# Fitting a nanobody to a DUF1854 protein

The site on this DUF1854 domain-containing protein from Eubacteriales posed a problem of mixed chemistry. Its strands and loops set hydrophobic side chains beside charged ones, so a binder had to cover greasy surface without stranding polar groups. All structures and binding changes described here were computed, not measured.

Target sequence: MIQIEKMPSGFLKVIKDGETYEKVNVVRLFPYQYEKKYIALLDQENKEITILKDLNDLKEEERTLLLDYLSYKYYMPEITKVNQVKEKMGFLYVDLDTTAGKKEVCIADFVSNIRLIKNKILSITDVEGNKYRISDFNTLDQLSKQKLDVFL

Starting nanobody: QLQLVESGGGLVQPGGSLRLSCEASGFIFSYLIMGWYRQAPGKQRELVAFISIKGTAYYADSVKGRFTISRDNAKNTVYLQMNSLRPEDTAIYYCATWSYVGPDDDPDDVYWGKGTPVTVSS

Backbone model:
């Protein structure tokens, strides 16, 4: 029994068991494995309000509000090809094909911002904080793999 | 030193029971989500159960009603009681922990134990 409203400020308000929570933080507990399952709702002090087992169990309006929030928070276009990588003065300049179109990104500190997870999922964070993903690095074309391998 | 140590695995016949334990050291245990994963040979590691900071338990559909997760914060320990075991429950069982909010949803905030093998066979 949970109600979710989007406030004009853009924050989510949650009403659960007669309690009202303002400015709720929404977190995927398994961000690389489950997009719609085990979604934590946290108060302003990041304490647990509840964990939603599956967003598909919610009413459509509430599910849409949470999916919209999560899609903005966890926006990560899929990388389909790495066209070029240039290193200059400690920054990487990377030319990518992605599901959101071609992107030219600048990456500082590749140790922190290029990450291979479970030898499969690659995550890239650029200097503007934008995030990009390869869901399965092992299926990427060989030339793209070679361009990234030196930074892994 | 951060450490998760599993125990309680072994060989058991179908229909039998086992209780797994995982002791955490070097963590602030009361701030942790604690969970159990398993990995059968040739398969990906899968979530079995986890327990929130508030003590609310969550289960994979394949084990719901048969397995019970619990935590003892005074002993920094999480348990998995496994009843009505089936051959398909055969796997290495891993204890895992993470916080609700890590820096930038970083998967390296998940800490893993070494695993304890469970074999369900006649």
């Amino acid at each position: 029994m949970i109600q979710i409203e989007k406030m004009p400020s853009g924050f989510l308000k949650v009403i659960k068991d007669g309690e009202t929570y303002e400015k709720v933080n929404v977190v995927r507990l398994f961000p690389y494995q489950y997009e719609k399952k085990y979604i934590a709702l946290l108060d302003q002090e990041n304490k647990e309000i509840t964990i939603l087992k599956d967003l598909n169990d919610l009413k459509e309006e509430e599910r849409t509000l949470l999916l919209d929030y999560l899609s903005y928070k966890y926006y990560m276009p899929e990388i389909t090809k790495v066209n070029q990588v240039k290193e200059k003065m400690g920054f990487l300049y990377v030319d990518l094909d992605t599901t959101a179109g071609k992107k030219e990104v600048c990456i500082a500190d590749f140790v922190s911002n290029i990450r291979l997870i479970k030898n499969k999922i690659l995550s890239i964070t650029d200097v503007e904080g934008n995030k990009y993903r390869i869901s399965d690095f092992n299926t990427l074309d060989q030339l793209s793999k070679q361009k990234l391998d030196v930074f892994l | 030193q951060l450490q998760l140590v599993e125990s309680g695995g072994g060989l058991v016949q179908p229909g039998g029971s086992l209780r797994l334990s995982c002791e955490a050291s070097g963590f602030i245990f009361s701030y942790l989500i604690m969970g159990w994963y398993r990995q059968a040979p040739g398969k990906q590691r899968e979530l079995v159960a986890f327990i929130s900071i508030k003590g609310t338990a969550y289960y994979a559909d394949s084990v719901k009603g048969r397995f019970t997760i619990s935590r003892d914060n005074a002993k920094n320990t999480v348990y998995l009681q496994m009843n009505s075991l089936r051959p398909e429950d055969t796997a290495i069982y891993y204890c895992a922990t993470w916080s609700y909010v890590g820096p930038d949803d970083d998967p390296d905030d998940v800490y893993w134990g070494k695993g304890t093998p469970v074999t369900v066979s006649s």

Residues were numbered sequentially along each chain, without an antibody scheme. Every mutation was made in the current lead, initially the starting nanobody.

## Design 1

Y59→F + Y100→H + P107→L + D108→K altered CDR2 and CDR3. Y100 had touched target L29, L42 and I51 and hydrogen-bonded to E48. Y59's backbone had bonded to target K53, D108 had paired with target R115, and P107 had no steady partner.

This sequence was predicted to bind more loosely and could not be placed reliably. Putting lysine opposite arginine may have hurt, but that change was not isolated.

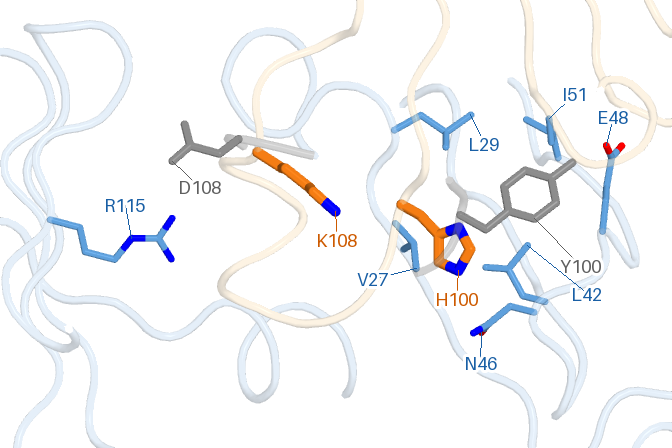
Y100→H and D108→K near target L29, E48 and R115, with old side chains gray, new ones orange and target residues blue. Here and below, any dashes link polar atoms that lie close in one sampled model; a bond that most other predictions lack is treated as absent in the text.

## Design 2

D106→I replaced a CDR3 aspartate that had no steady contact. The binding outlook was computed as neutral, and the mutation was not kept. Isoleucine reached target Y32, and binder W98 gained a hydrogen bond to target L29's backbone, without evident benefit.

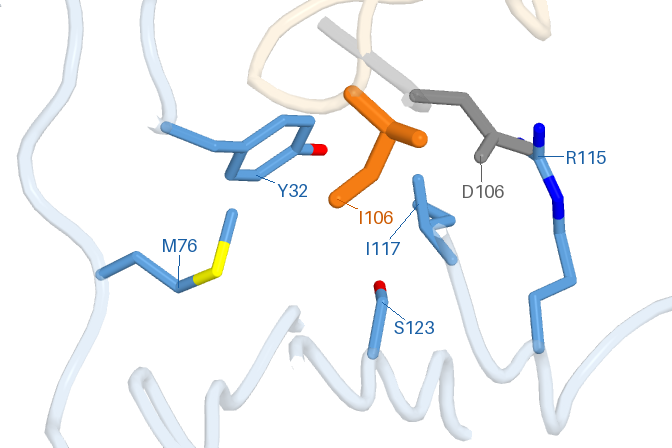
D106→I near target Y32 and R115, with the old binder overlaid on the new pose.

## Design 3

F50→W + V101→I + D105→E + D108→E enlarged four side chains. In CDR2, F50 had rested against target L29, F30, Y38 and I51. In CDR3, V101 had touched target N46, D105 had grazed target V27, K73 and Y74, and D108 had paired with target R115.

The predicted verdict was a loss, with no dependable pose. Crowding was plausible, but no single mutation could be blamed.

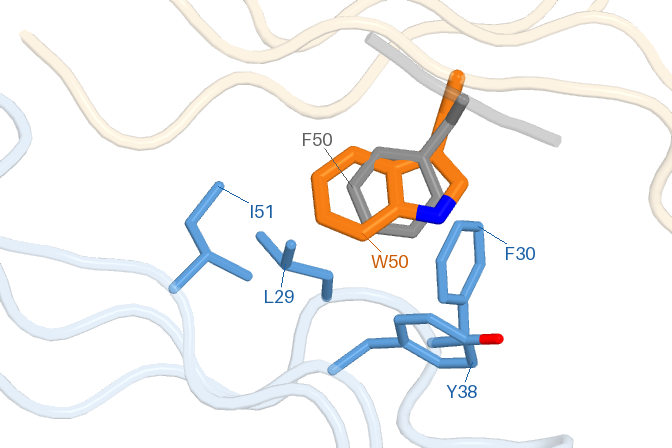
F50→W among target L29, F30, Y38 and I51.

## Design 4

F50→S removed the ring facing target L29, F30, Y38 and I51. The serine variant was modelled as a looser binder, and its placement was uncertain. Serine was probably too small and polar to cover this hydrophobic patch.

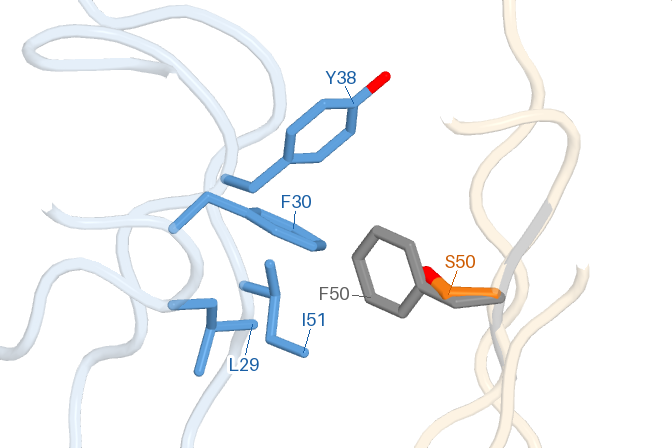
F50→S, overlaid on the earlier pose, near target L29, F30, Y38 and I51.

## Design 5

Y58→N changed a CDR2 tyrosine that lay against target I51 and hydrogen-bonded to its backbone. The predicted outlook was negative, and no convincing complex emerged. Asparagine could still form hydrogen bonds, but presumably lacked the ring's reach and surface.

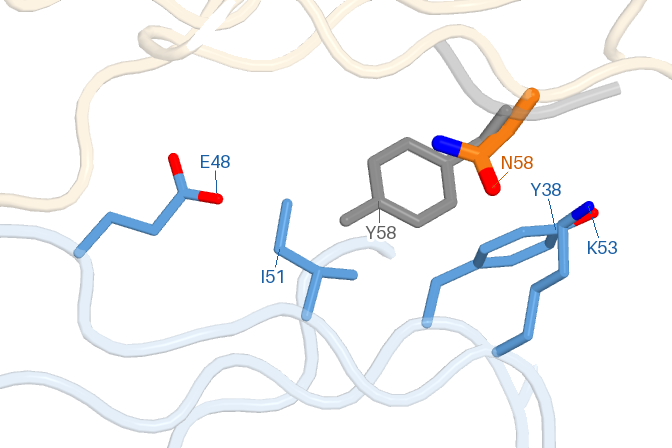
Y58→N near target Y38, I51 and K53.

## Design 6

S52→K replaced a CDR2 serine hydrogen-bonded to target E48. The computed verdict was a loss, and the pose was unresolved. Although lysine complemented the glutamate's charge, it may have been too long for the space.

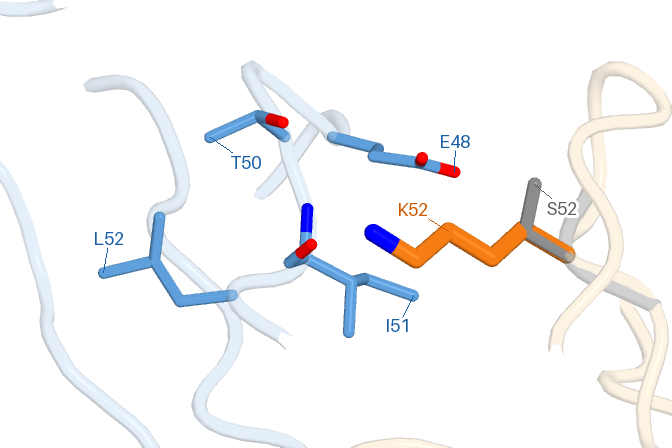
S52→K, overlaid on the earlier pose, near target E48, T50 and I51.

## Design 7

Y100→V shortened the CDR3 residue that spanned target L29, L42, E48 and I51. The variant was expected to bind less tightly, and had no trustworthy pose. Valine could not hydrogen-bond to E48 through its side chain and probably fell short of the hydrophobic partners.

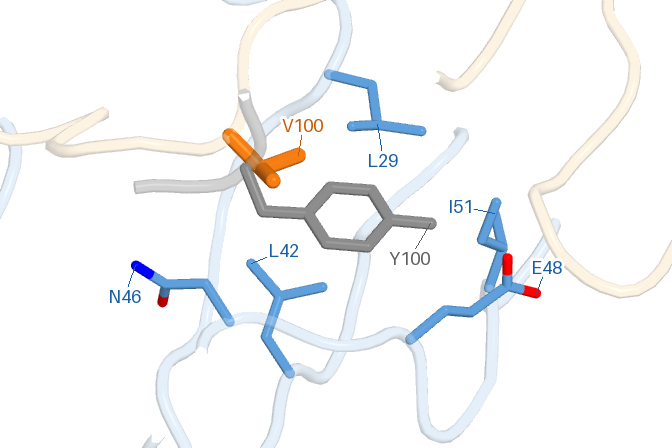
Y100→V near target L29, L42, E48 and I51.

## Design 8

F50→M + K54→R + Y100→M + D105→R changed both rings that met target L29 and I51. K54, in CDR2, had touched target E48 and bonded to its backbone, while D105 had made only glancing contacts.

The modelled outlook was unfavorable, with no reliable placement. Flexible methionines may have been poor substitutes for flat rings, though the arginines could also have contributed.

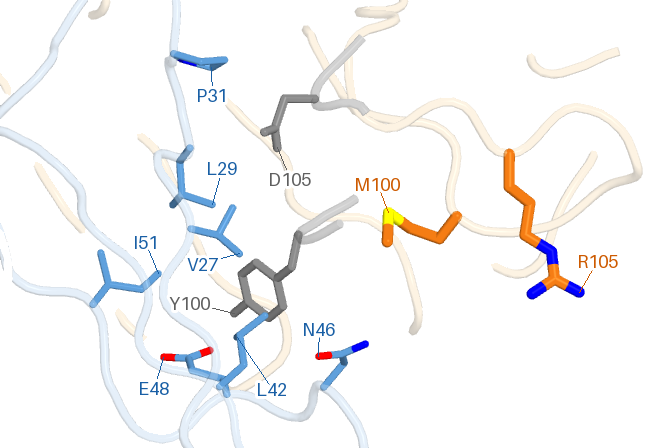
Y100→M and D105→R, overlaid on the earlier pose, near target V27, L29, L42 and E48.

## Design 9

Y58→F removed only the hydroxyl from the tyrosine bonded to target I51's backbone. The predicted verdict was a gain, and this became the current lead.

Phenylalanine nestled against target Y38, I51 and K53. Binder L47 lost target Y38, binder F50 lost target I51, and binder Y59 lost its backbone bond to target K53. Together with the asparagine result, this suggested that the ring mattered more than the hydrogen bond.

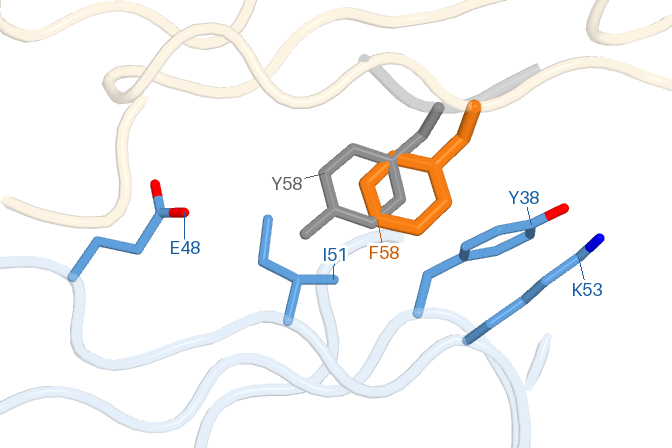
Y58→F near target Y38, I51 and K53.

## Design 10

T56→L changed a CDR2 threonine with no steady partner. The new sequence was predicted to bind more tightly and became the current lead. Leucine reached target T50, and the added packing apparently outweighed a lost hydrogen bond between binder K54 and target I49's backbone.

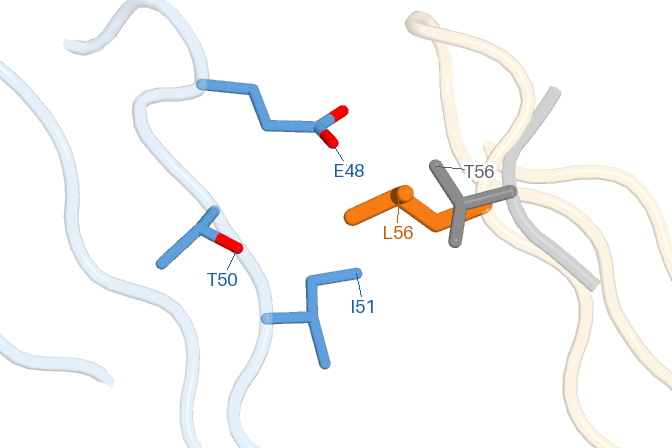
T56→L near target E48, T50 and I51.

## Design 11

K54→L replaced the lysine that leaned on target E48 and hydrogen-bonded with it. The computed outlook was neutral, so lysine stayed. Leucine kept the packing without the hydrogen bonds, suggesting that those bonds contributed little overall.

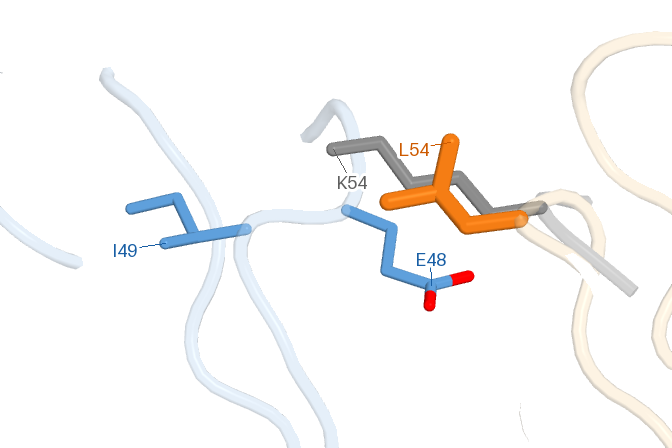
K54→L beside target E48 and I49.

## Design 12

Y31→R + I53→T + D105→L + D109→G involved all three CDRs. Y31 had brushed target K47, D105 target V27 and Y74, and D109 target R115. I53's backbone had bonded to target E48.

The modelled verdict was a gain, and all four mutations entered the current lead. T53 kept the backbone bond and added another hydrogen bond to E48, while L105 settled against target P31, Y32 and Y74. R31 and G109 made no steady contact. Binder P103 and D104 gained target F30, and D104 bonded to target Y32's backbone, although binder I33 lost target L29. T53 and L105 were plausible contributors, but this design could not divide the credit.

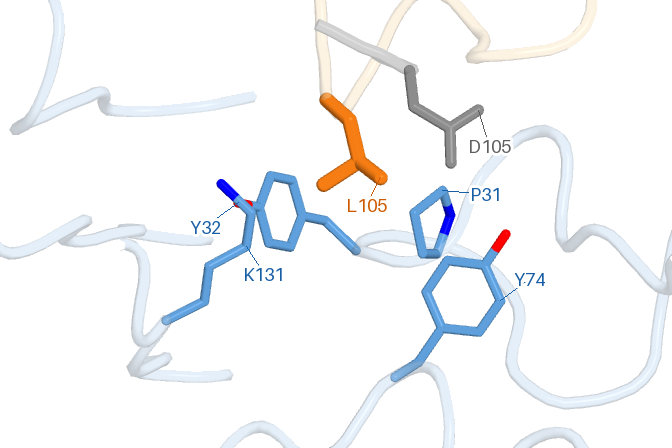
D105→L near target P31, Y32 and Y74, with the old binder overlaid on the new pose.

## Design 13

L56→M + F58→E + G102→R + D104→P altered CDR2 and CDR3. L56 had touched target T50, F58 had met target Y38, I51 and K53, and G102 had grazed target L29. D104 had lain along target F30 through Q33, hydrogen-bonding to Y32 and Q33.

This sequence was predicted to bind far more loosely, and the pose moved. M56 met target I51 and K53, and E58 formed a hydrogen bond with target Y38 and a salt bridge with K53. R102 found no steady partner, and P104 touched target L29 and P31. The new contacts apparently could not offset the disruption, which included losing D104's hydrogen bonds.

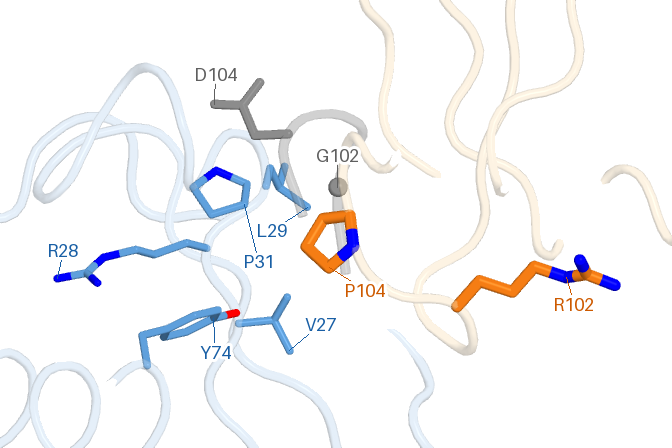
D104→P and G102→R near target R28, L29 and P31, with the old binder overlaid on the new pose.

## Design 14

G102→H added a side chain where CDR3 had only skimmed target L29. The predicted outlook was strongly negative.

Histidine made no steady contact, and the binder shifted. Its L56, Y100 and P103 lost target T50, A40 and F30, respectively, despite new contacts from its R31, K54 and W98. Glycine probably allowed a loop shape or close approach that larger residues could not.

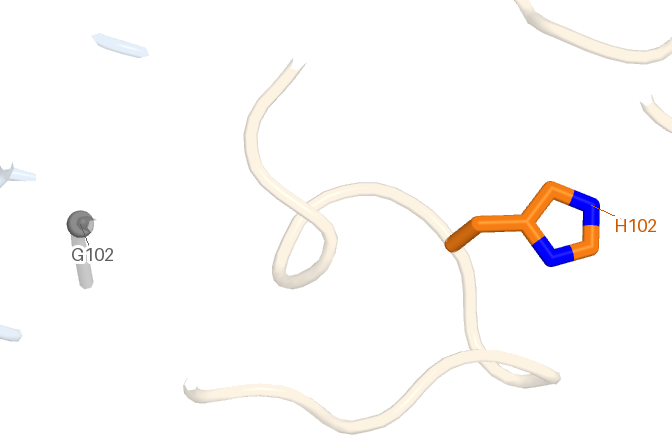
G102→H, with the old binder overlaid on the new pose and no target residue close enough to draw.

## Design 15

L105→P replaced the leucine against target P31, Y32 and Y74. The computed verdict was a loss.

Proline only brushed P31. Binder P103 and D104 lost target F30, and binder L56 lost target T50, although binder D106 gained a salt bridge to target R115. Leucine's packing seemed useful, but proline may also have distorted the loop.

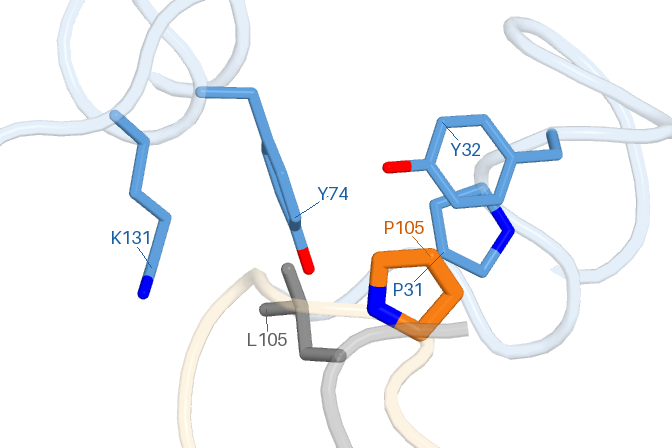
L105→P near target P31, Y32 and Y74.

## Design 16

F50→R placed a charge where the ring had covered target L29, F30 and Y38. The variant was predicted to bind much more loosely, and no credible pose emerged. Burying arginine in this hydrophobic patch was probably costly.

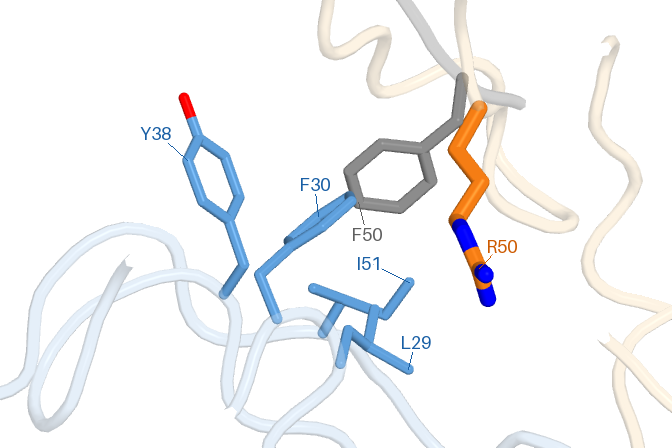
F50→R among target L29, F30, Y38 and I51.

## Design 17

Y100→L replaced the tyrosine that by then touched target A40, L42 and E48 and hydrogen-bonded to E48. The modelled outlook was negative.

Leucine kept only L42, and the pose changed. Binder I33 regained target L29, but binder L56 lost target T50, and binder P103 and D104 lost target F30. As with valine, hydrophobicity alone seemed unable to replace tyrosine's reach and hydroxyl.

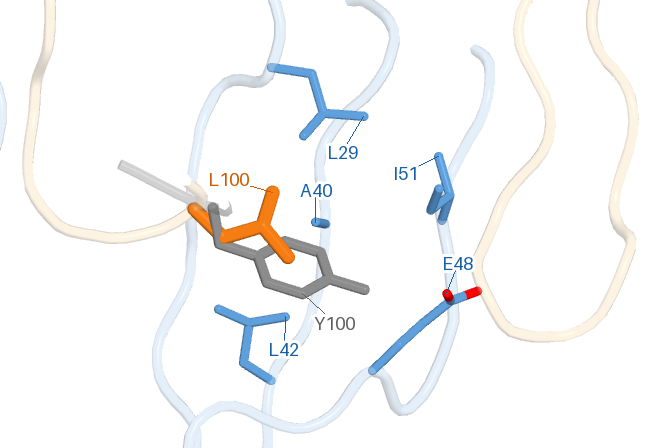
Y100→L near target A40, L42 and E48.

## What the predictions favored

Design 12 was the best overall, carrying Y31→R + I53→T + T56→L + Y58→F + D105→L + D109→G. It was predicted to bind far better than the starting nanobody, with moderate confidence in the modelled interface.

Final sequence: QLQLVESGGGLVQPGGSLRLSCEASGFIFSRLIMGWYRQAPGKQRELVAFISTKGLAFYADSVKGRFTISRDNAKNTVYLQMNSLRPEDTAIYYCATWSYVGPDLDPDGVYWGKGTPVTVSS

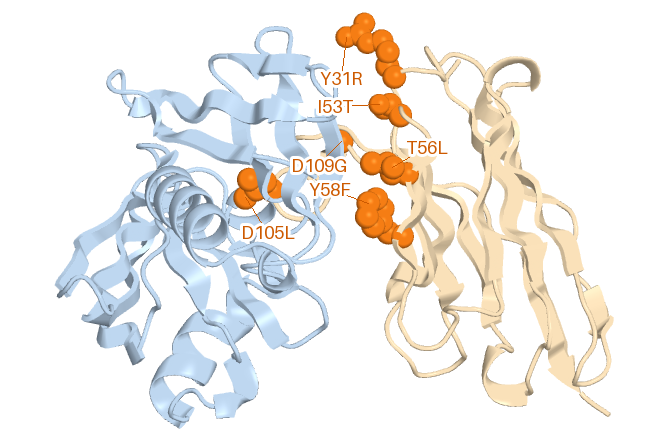
The final complex, with the target pale blue, the binder pale orange and side chains that differ from the start as orange spheres.

The predictions favored an aromatic center, with binder F50 over target L29, F30 and Y38, binder F58 against target Y38, I51 and K53, and binder Y100 spanning target A40, L42 and E48. Leucine at binder position 56 extended the packing to target T50, and leucine at 105 probably helped at target P31, Y32 and Y74.

Around that center, the favored design met target E48 with small polar residues, S52 and T53. Its D104 bonded to target Y32 and Q33, and its D108 paired with target R115, though neither aspartate nor T53 was tested alone.

The predictions argued against giving up the rings at binder positions 50, 58 and 100, especially for a charge at 50. They also disfavored a long lysine at 52, proline at 105, and bulk at 102, where glycine seemed important despite making almost no contact.